Interviewer: The target is 6-carboxytetrahydropterin synthase from Phytoactinopolyspora mesophila: MSIHIDHDHMISRASTHHARRVHGHDWEVSWLPEQQLTRNKAITAMTLAEIVATKTADGGLHCDDPDWSLIDTLASELGLTGPAAVASLGA

The starting nanobody, numbered sequentially, is: QVQLVESGGGLVQAGGSLRLSCAASGFTSSAYYMYWYRQAPGKEREWVAAIEWDDGSGRYADSVKGRFTISRDNAKNTVYLQMNSLKPEDTAVYYCNVLAEDPNGYINPYWGQGTQVTVSA

Predicted complex (target, then binder):
């Protein structure tokens, strides 16, 4: 489970989501349309996409999954709840 | 390869202090966040504190604000959690988690194995 970053792009291995660098230091992430993010927030968004996609491939994200704590934390960095982020990613 | 080793847990009386360490190796200077979590028996894992690697700013769960302090030592690639005024409800296994870039440009979350903290009444 990993994402890959170069100067202009971020690629998720487990999902179809991606990020690209736009004006200056801003990034756009495929699952957060119409938002320009800092590089660190784009990395957070892409990491969250990778985690959720990996869980979906492994039989889904169950309510007692210990990774909910990490999902909630990463989502909060983006101003979202964990459930809202998961809904936006795959729903 | 990123590796995390937690240490500093133990048994302490209520009102006491402990300092947890999470030593990280194998990542470049591109760690982005480091988190402390804890899990008490029969409870869900909960977030405790976060530090941004670049500027060292810390954030805390309401239950620990004013009692716990997260800090880092860049020379040792180590993050600390200073826990003061400990209460029995702080009893848990404490885990560190880091979001870091490996030497090949891949970014992953990594978990430590945990360290037990027990606070007696």
């Amino acid at each position: 489970m990993s994402i890959h970053i170069d100067h202009d792009h971020m690629i998720s291995r487990a999902s179809t989501h991606h990020a690209r660098r736009v004006h200056g230091h801003d990034w756009e992430v495929s699952w957060l349309p119409e938002q320009q993010l800092t590089r660190n927030k784009a990395i957070t968004a892409m990491t969250l996409a990778e985690i959720v996609a990996t869980k979906t491939a492994d039989g889904g994200l169950h309510c007692d999954d210990p990774d909910w704590s990490l999902i909630d934390t990463l989502a909060s960095e983006l101003g979202l709840t964990g459930p809202a982020a998961v809904a936006s990613l795959g729903a | 390869q990123v590796q995390l080793v937690e240490s500093g847990g133990g048994l302490v009386q209520a009102g006491g202090s402990l300092r947890l360490s999470c030593a990280a190796s194998g990542f470049t200077s591109s760690a982005y966040y480091m988190y402390w979590y804890r899990q008490a028996p029969g409870k869900e894992r909960e977030w405790v504190a976060a530090i941004e690697w670049d500027d060292g700013s810390g954030r805390y769960a309401d239950s620990v604000k004013g009692r716990f302090t997260i800090s880092r030592d860049n020379a040792k690639n180590t993050v600390y959690l200073q826990m003061n005024s400990l209460k029995p409800e702080d009893t848990a296994v404490y885990y560190c988690n880091v979001l870091a870039e490996d030497p090949n440009g891949y970014i992953n979350p990594y978990w430590g194995q945990g360290t037990q903290v027990t606070v007696s009444a």

Designer: All structures and effects on binding here are computed predictions, not measurements.

Interviewer: What do Y32F, N97S and Y106M do together?

Designer: Predicted binding is weaker. Phe32 and Met106 still touch the target but lack the tyrosines' hydrogen bonds to its Arg39 and Arg13. Position 97 has little contact either way, and the binder's Tyr35 leaves target Leu70 and Leu74. No single substitution can be blamed.

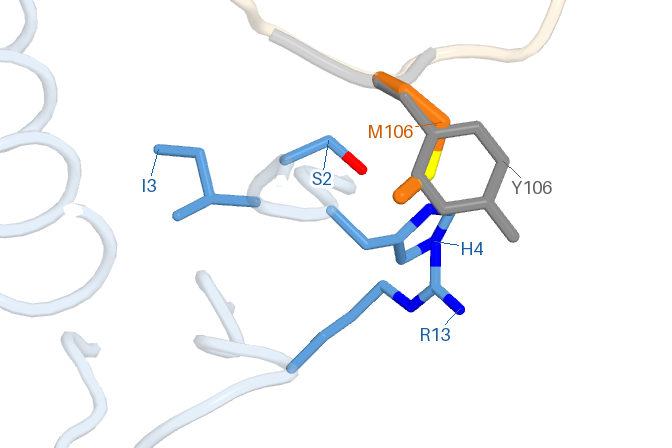
Y106M beside target Ser2, Ile3, His4 and Arg13, with the old side chain gray, the new one orange and the target blue. Each close-up shows one of several predicted models, with close polar atoms joined by dashes; the text goes by what most predictions agree on, which may be fewer bonds.

Interviewer: What about G105A, in CDR3?

Designer: It comes out far behind in the prediction. Gly105 forms a backbone hydrogen bond with Ile5, in a target strand, and with alanine the nanobody has no reliable placement.

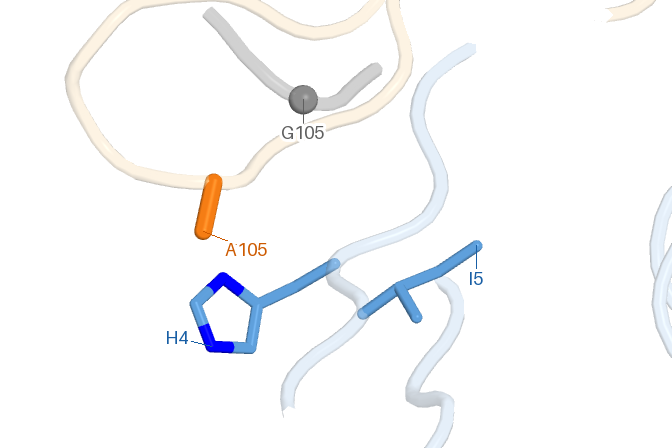
G105A with target His4 and Ile5.

Interviewer: And G105D?

Designer: Predicted binding is much weaker, again without a dependable pose. The loop's pairing with target Ile5 may be sensitive to substitution in this sequence, though the contacts don't show why.

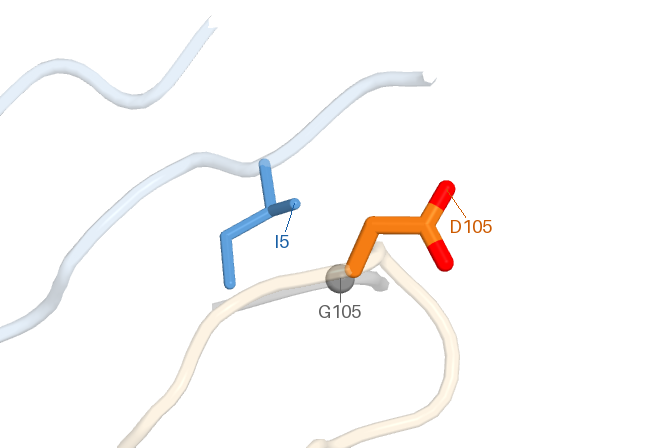
G105D with target Ile5.

Interviewer: How does Y35M fare, in CDR1?

Designer: It is predicted to be very harmful. Tyr35 rests against Leu70, Thr73 and Leu74 on a target helix, while the mutant's placement is uncertain. A flexible methionine probably cannot reproduce the ring's broad packing.

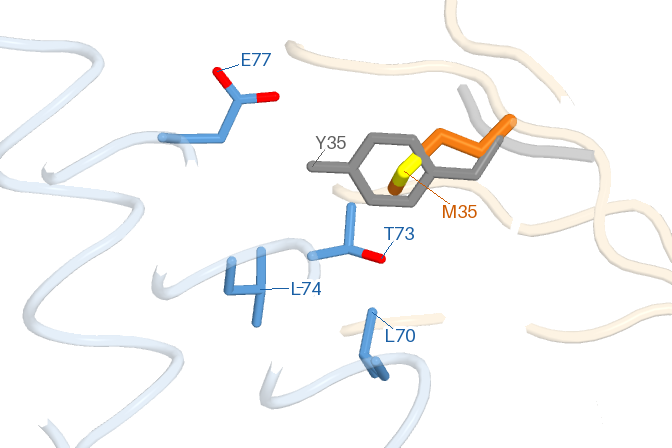
Y35M laid onto the earlier design's pose, with target Leu70, Thr73, Leu74 and Glu77.

Interviewer: What happens with Y32G, A100G and G105H?

Designer: This mutant comes out ahead in the prediction and becomes the parent sequence. His105 keeps the backbone bond to target Ile5 and also packs against it. Gly32 trades tyrosine's contacts with target Arg39 and Ile43 for a backbone hydrogen bond to Asn40, and the binder's Glu101 gains a salt bridge to Arg39. Position 100 makes no consistent contact before or after. The new glycines may let the loops accommodate histidine, but the credit belongs to the combination.

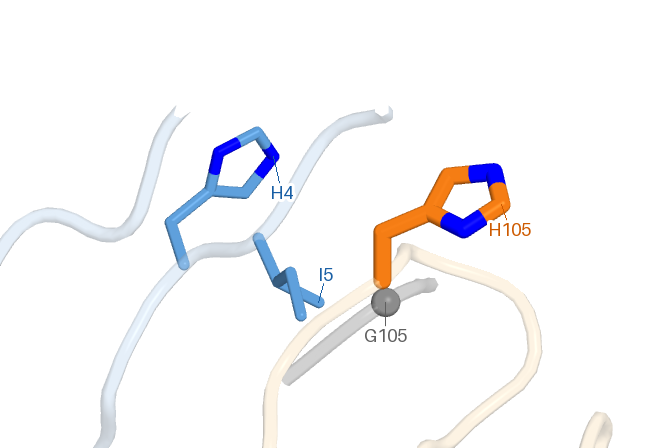
G105H with target His4 and Ile5.

Interviewer: From there, what about Y35W, N97S and Y106F?

Designer: Predicted binding is far weaker, with no trustworthy pose. In the parent sequence, Tyr35 lies against target Thr73 and Leu74, Tyr106 against Ser2 and His4, and Asn97 only grazes Leu70. Together with the methionine result, this suggests a site that fits tyrosine closely at 35, although the other substitutions could contribute.

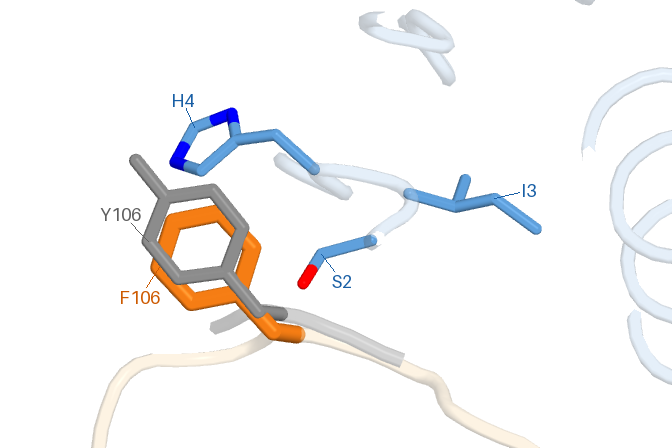
Y106F with target Ser2, Ile3 and His4.

Interviewer: And G32A, R59K and I107L?

Designer: That mutant falls far behind in the prediction and cannot be placed reliably. Each substitution is conservative, but each alters a residue touching the target: Gly32 bonds to its Asn40, Arg59 forms a salt bridge with its Glu77, and Ile107 pairs with its Ile3 backbone while packing against Ile5 and Ile43.

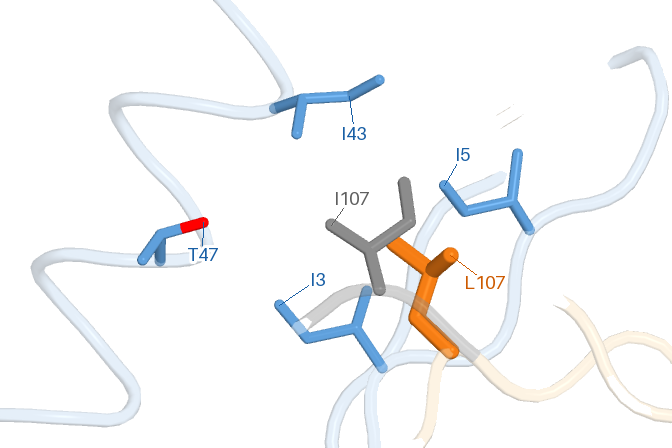
I107L with target Ile3, Ile5, Ile43 and Thr47.

Interviewer: What does Y33N do?

Designer: Predicted binding is stronger, so this is the new parent sequence. Tyr33 hydrogen-bonds to target Lys41 and leans on Glu77, whereas Asn33 hydrogen-bonds to both Asn40 and Glu77. A short amide that can donate and accept seems to suit this polar patch. The gain comes even though Gly32 loses its bond to target Asn40 and the binder's Glu52 now sits near the like-charged Glu77.

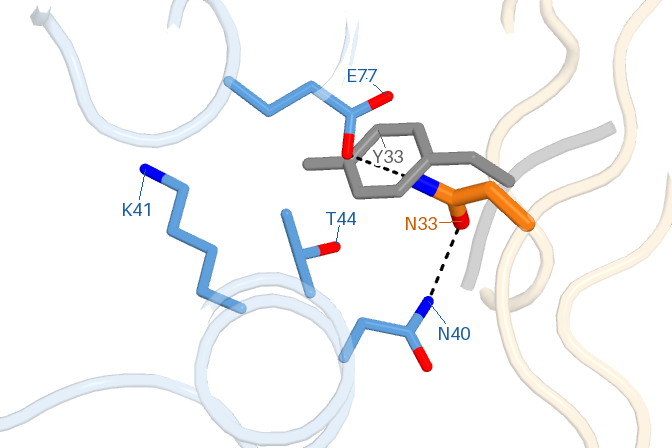
Y33N with target Asn40, Lys41, Thr44 and Glu77.

Interviewer: What about E52S, in CDR2?

Designer: It is predicted to be very harmful. Serine removes the apparent repulsion with target Glu77 but makes no lasting contact. Elsewhere, the binder's Leu99 leaves target Ile43, while Asp54 settles against target Asn40. These shifts don't readily explain so large a loss.

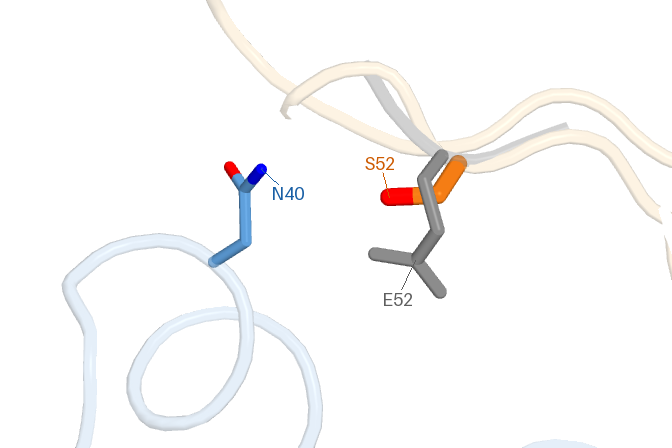
E52S with target Asn40.

Interviewer: How do A31D, D54E and P109L fare together?

Designer: They come out behind in the prediction. Asp31 gains a salt bridge to target Arg39, and Glu54 a hydrogen bond to target Thr38. However, Leu109 meets target Leu70 in place of proline's Met1 and Thr47, and the framework's Tyr37 and Arg45 lose hydrogen bonds to target Thr73, Pro66 and Ser69. Those losses may outweigh the gains.

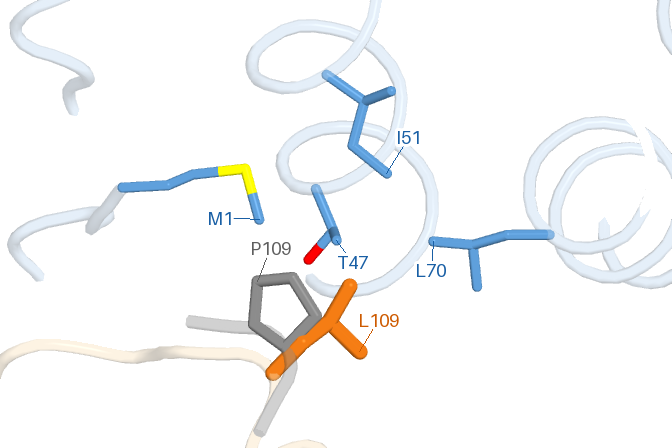
P109L with target Met1, Thr47, Ile51 and Leu70.

Interviewer: And D54E alone?

Designer: It is predicted to be harmless, with no gain to carry forward. Either acid only brushes target Asn40, so the extra length seems to matter little.

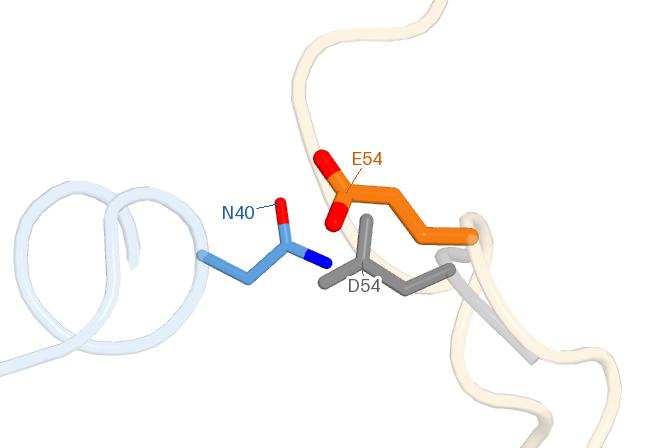
D54E with target Asn40.

Interviewer: What about D54Q, H105L and I107F?

Designer: Predicted binding is much weaker. Gln54 stays peripheral, and Leu105 loses the backbone bond to target Ile5. Phe107 keeps isoleucine's contacts, but the binder's Leu99 comes away from target Ile43 and Thr47. The larger ring may crowd that hydrophobic patch, though its effect isn't isolated.

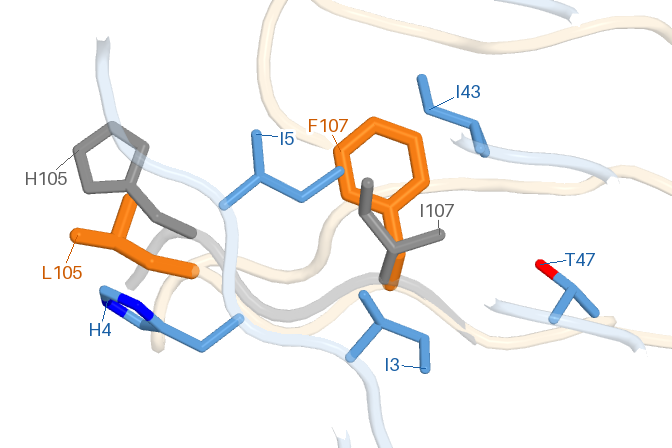
I107F and H105L with target Ile3, His4, Ile5, Ile43 and Thr47.

Interviewer: What does I107L do by itself?

Designer: It comes out far behind in the prediction, with no convincing pose. Leucine is the same size as isoleucine but branches farther from the backbone. Isoleucine's shape probably suits both strand pairing with target Ile3 and the fit against Ile5 and Ile43. This substitution could account for the earlier loss alongside G32A and R59K, without clearing those two.

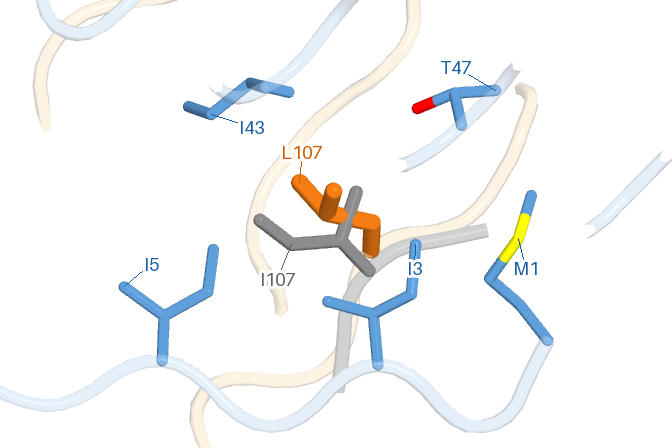
I107L with target Met1, Ile3, Ile5, Ile43 and Thr47.

Interviewer: How about N104G?

Designer: Predicted binding is about the same, and the parent sequence stays. Both residues merely skim target His4, so the side chain appears to contribute little.

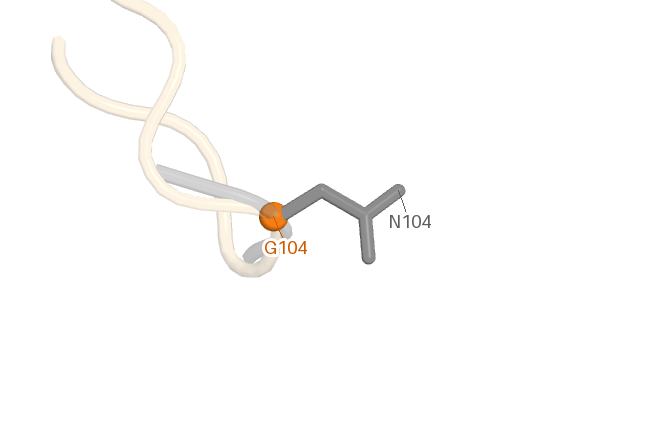
N104G, with no target residue close enough to draw.

Interviewer: And S30T?

Designer: It comes out about level in the prediction and isn't kept. Ser30's backbone hydrogen bond to target Arg39 disappears, suggesting that this bond is dispensable.

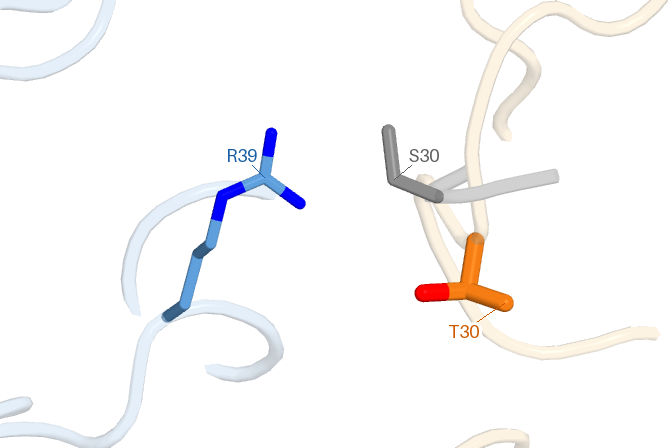
S30T with target Arg39.

Interviewer: What happens with L99H, H105L and I107V?

Designer: Together they are predicted to be very harmful, leaving the pose unresolved. In the parent sequence, these positions cover target Ile5, Ile43 and Thr47. Histidine at 99 brings polarity to a largely hydrophobic patch, and valine at 107 offers less bulk. Either could matter, as could replacing His105.

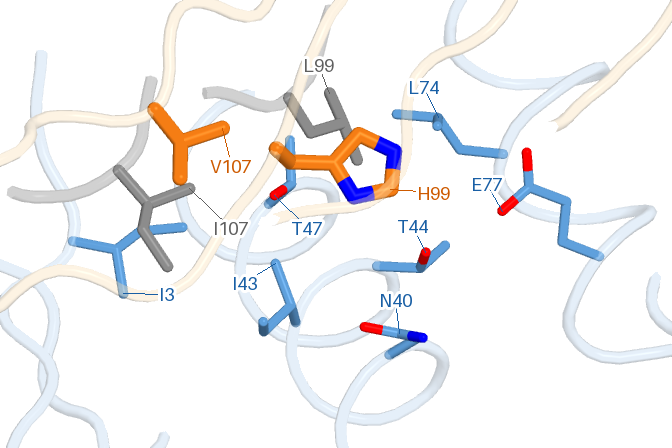
L99H and I107V with target Ile3, Asn40, Ile43, Thr44, Thr47, Leu74 and Glu77.

Interviewer: What about H105G, N108G and P109L?

Designer: Predicted binding is weaker. Gly105 keeps the backbone bond to target Ile5 and adds one to His4, but loses histidine's packing. Gly108 gives up the hydrogen bond and packing with target Ser2. Leu109 retains proline's contacts and adds target Leu70, apparently without making up the difference.

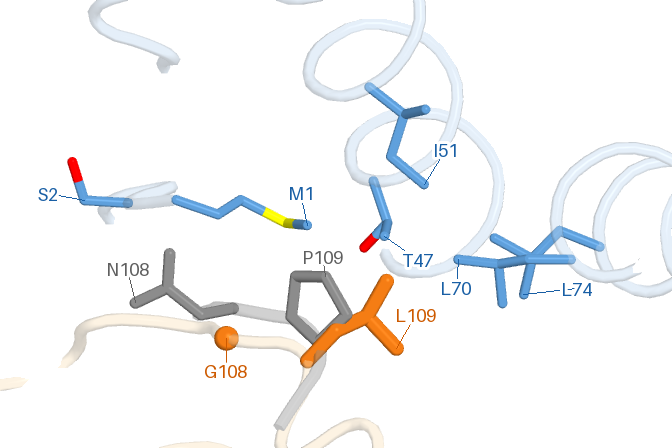
P109L and N108G with target Met1, Ser2, Thr47, Ile51, Leu70 and Leu74.

Interviewer: And S30N?

Designer: Predicted binding is essentially unchanged, so serine stays. Asn30 only grazes target Arg39, and as with threonine, losing the backbone bond seems to cost little.

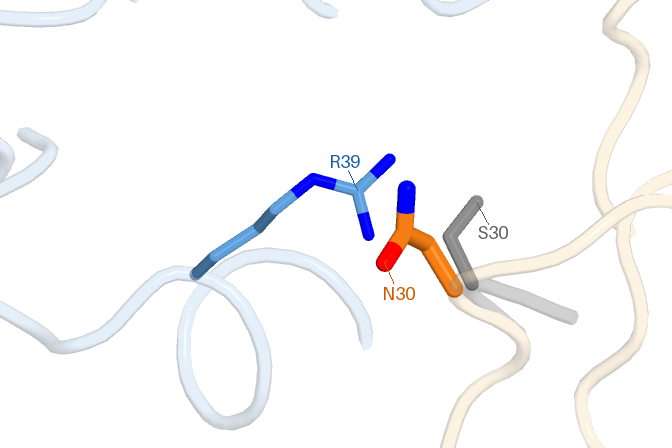
S30N with target Arg39.

Interviewer: Which design is best overall?

Designer: The one carrying Y32G, Y33N, A100G and G105H. Its predicted binding is far stronger than the starting nanobody's, with moderate confidence in the modelled interface. Its sequence is: QVQLVESGGGLVQAGGSLRLSCAASGFTSSAGNMYWYRQAPGKEREWVAAIEWDDGSGRYADSVKGRFTISRDNAKNTVYLQMNSLKPEDTAVYYCNVLGEDPNHYINPYWGQGTQVTVSA

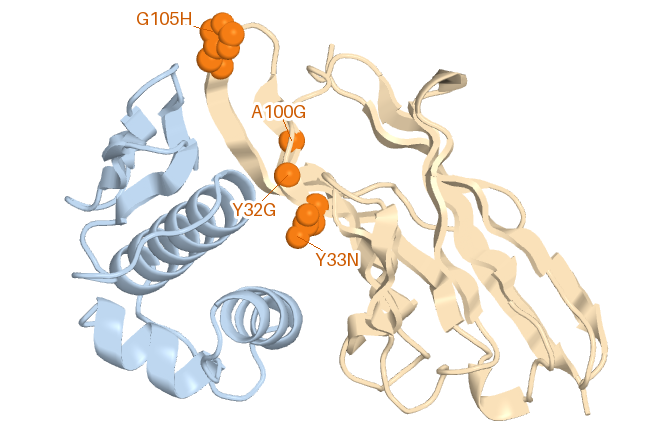
The whole final complex, with the target pale blue, the binder pale orange and side chains that differ from the start as orange spheres.

Interviewer: What does this target want from a binder?

Designer: The predictions favor a CDR3 whose backbone at 105 and 107 pairs with target Ile5 and Ile3. Isoleucine at 107 is the clearest side-chain preference there. Leu99 against target Ile43 and Thr47, Asn108 against Ser2, and Pro109 against Met1 also look worth keeping, though that evidence comes from combined substitutions. Histidine at 105 is favored in the company of Gly32 and Gly100.

Along the target's helices, the predictions favor tyrosine at 35 against Thr73 and Leu74, and a small amide at 33 linking Asn40 and Glu77. The modelled interface also has salt bridges from the binder's Arg59 and Glu101 to target Glu77 and Arg39.

They argue against leucine at 107, methionine at 35, serine at 52 and, at least in the starting loop, alanine or aspartate at 105. Binder positions 30, 54 and 104 tolerate the single substitutions tried but offer no predicted gain.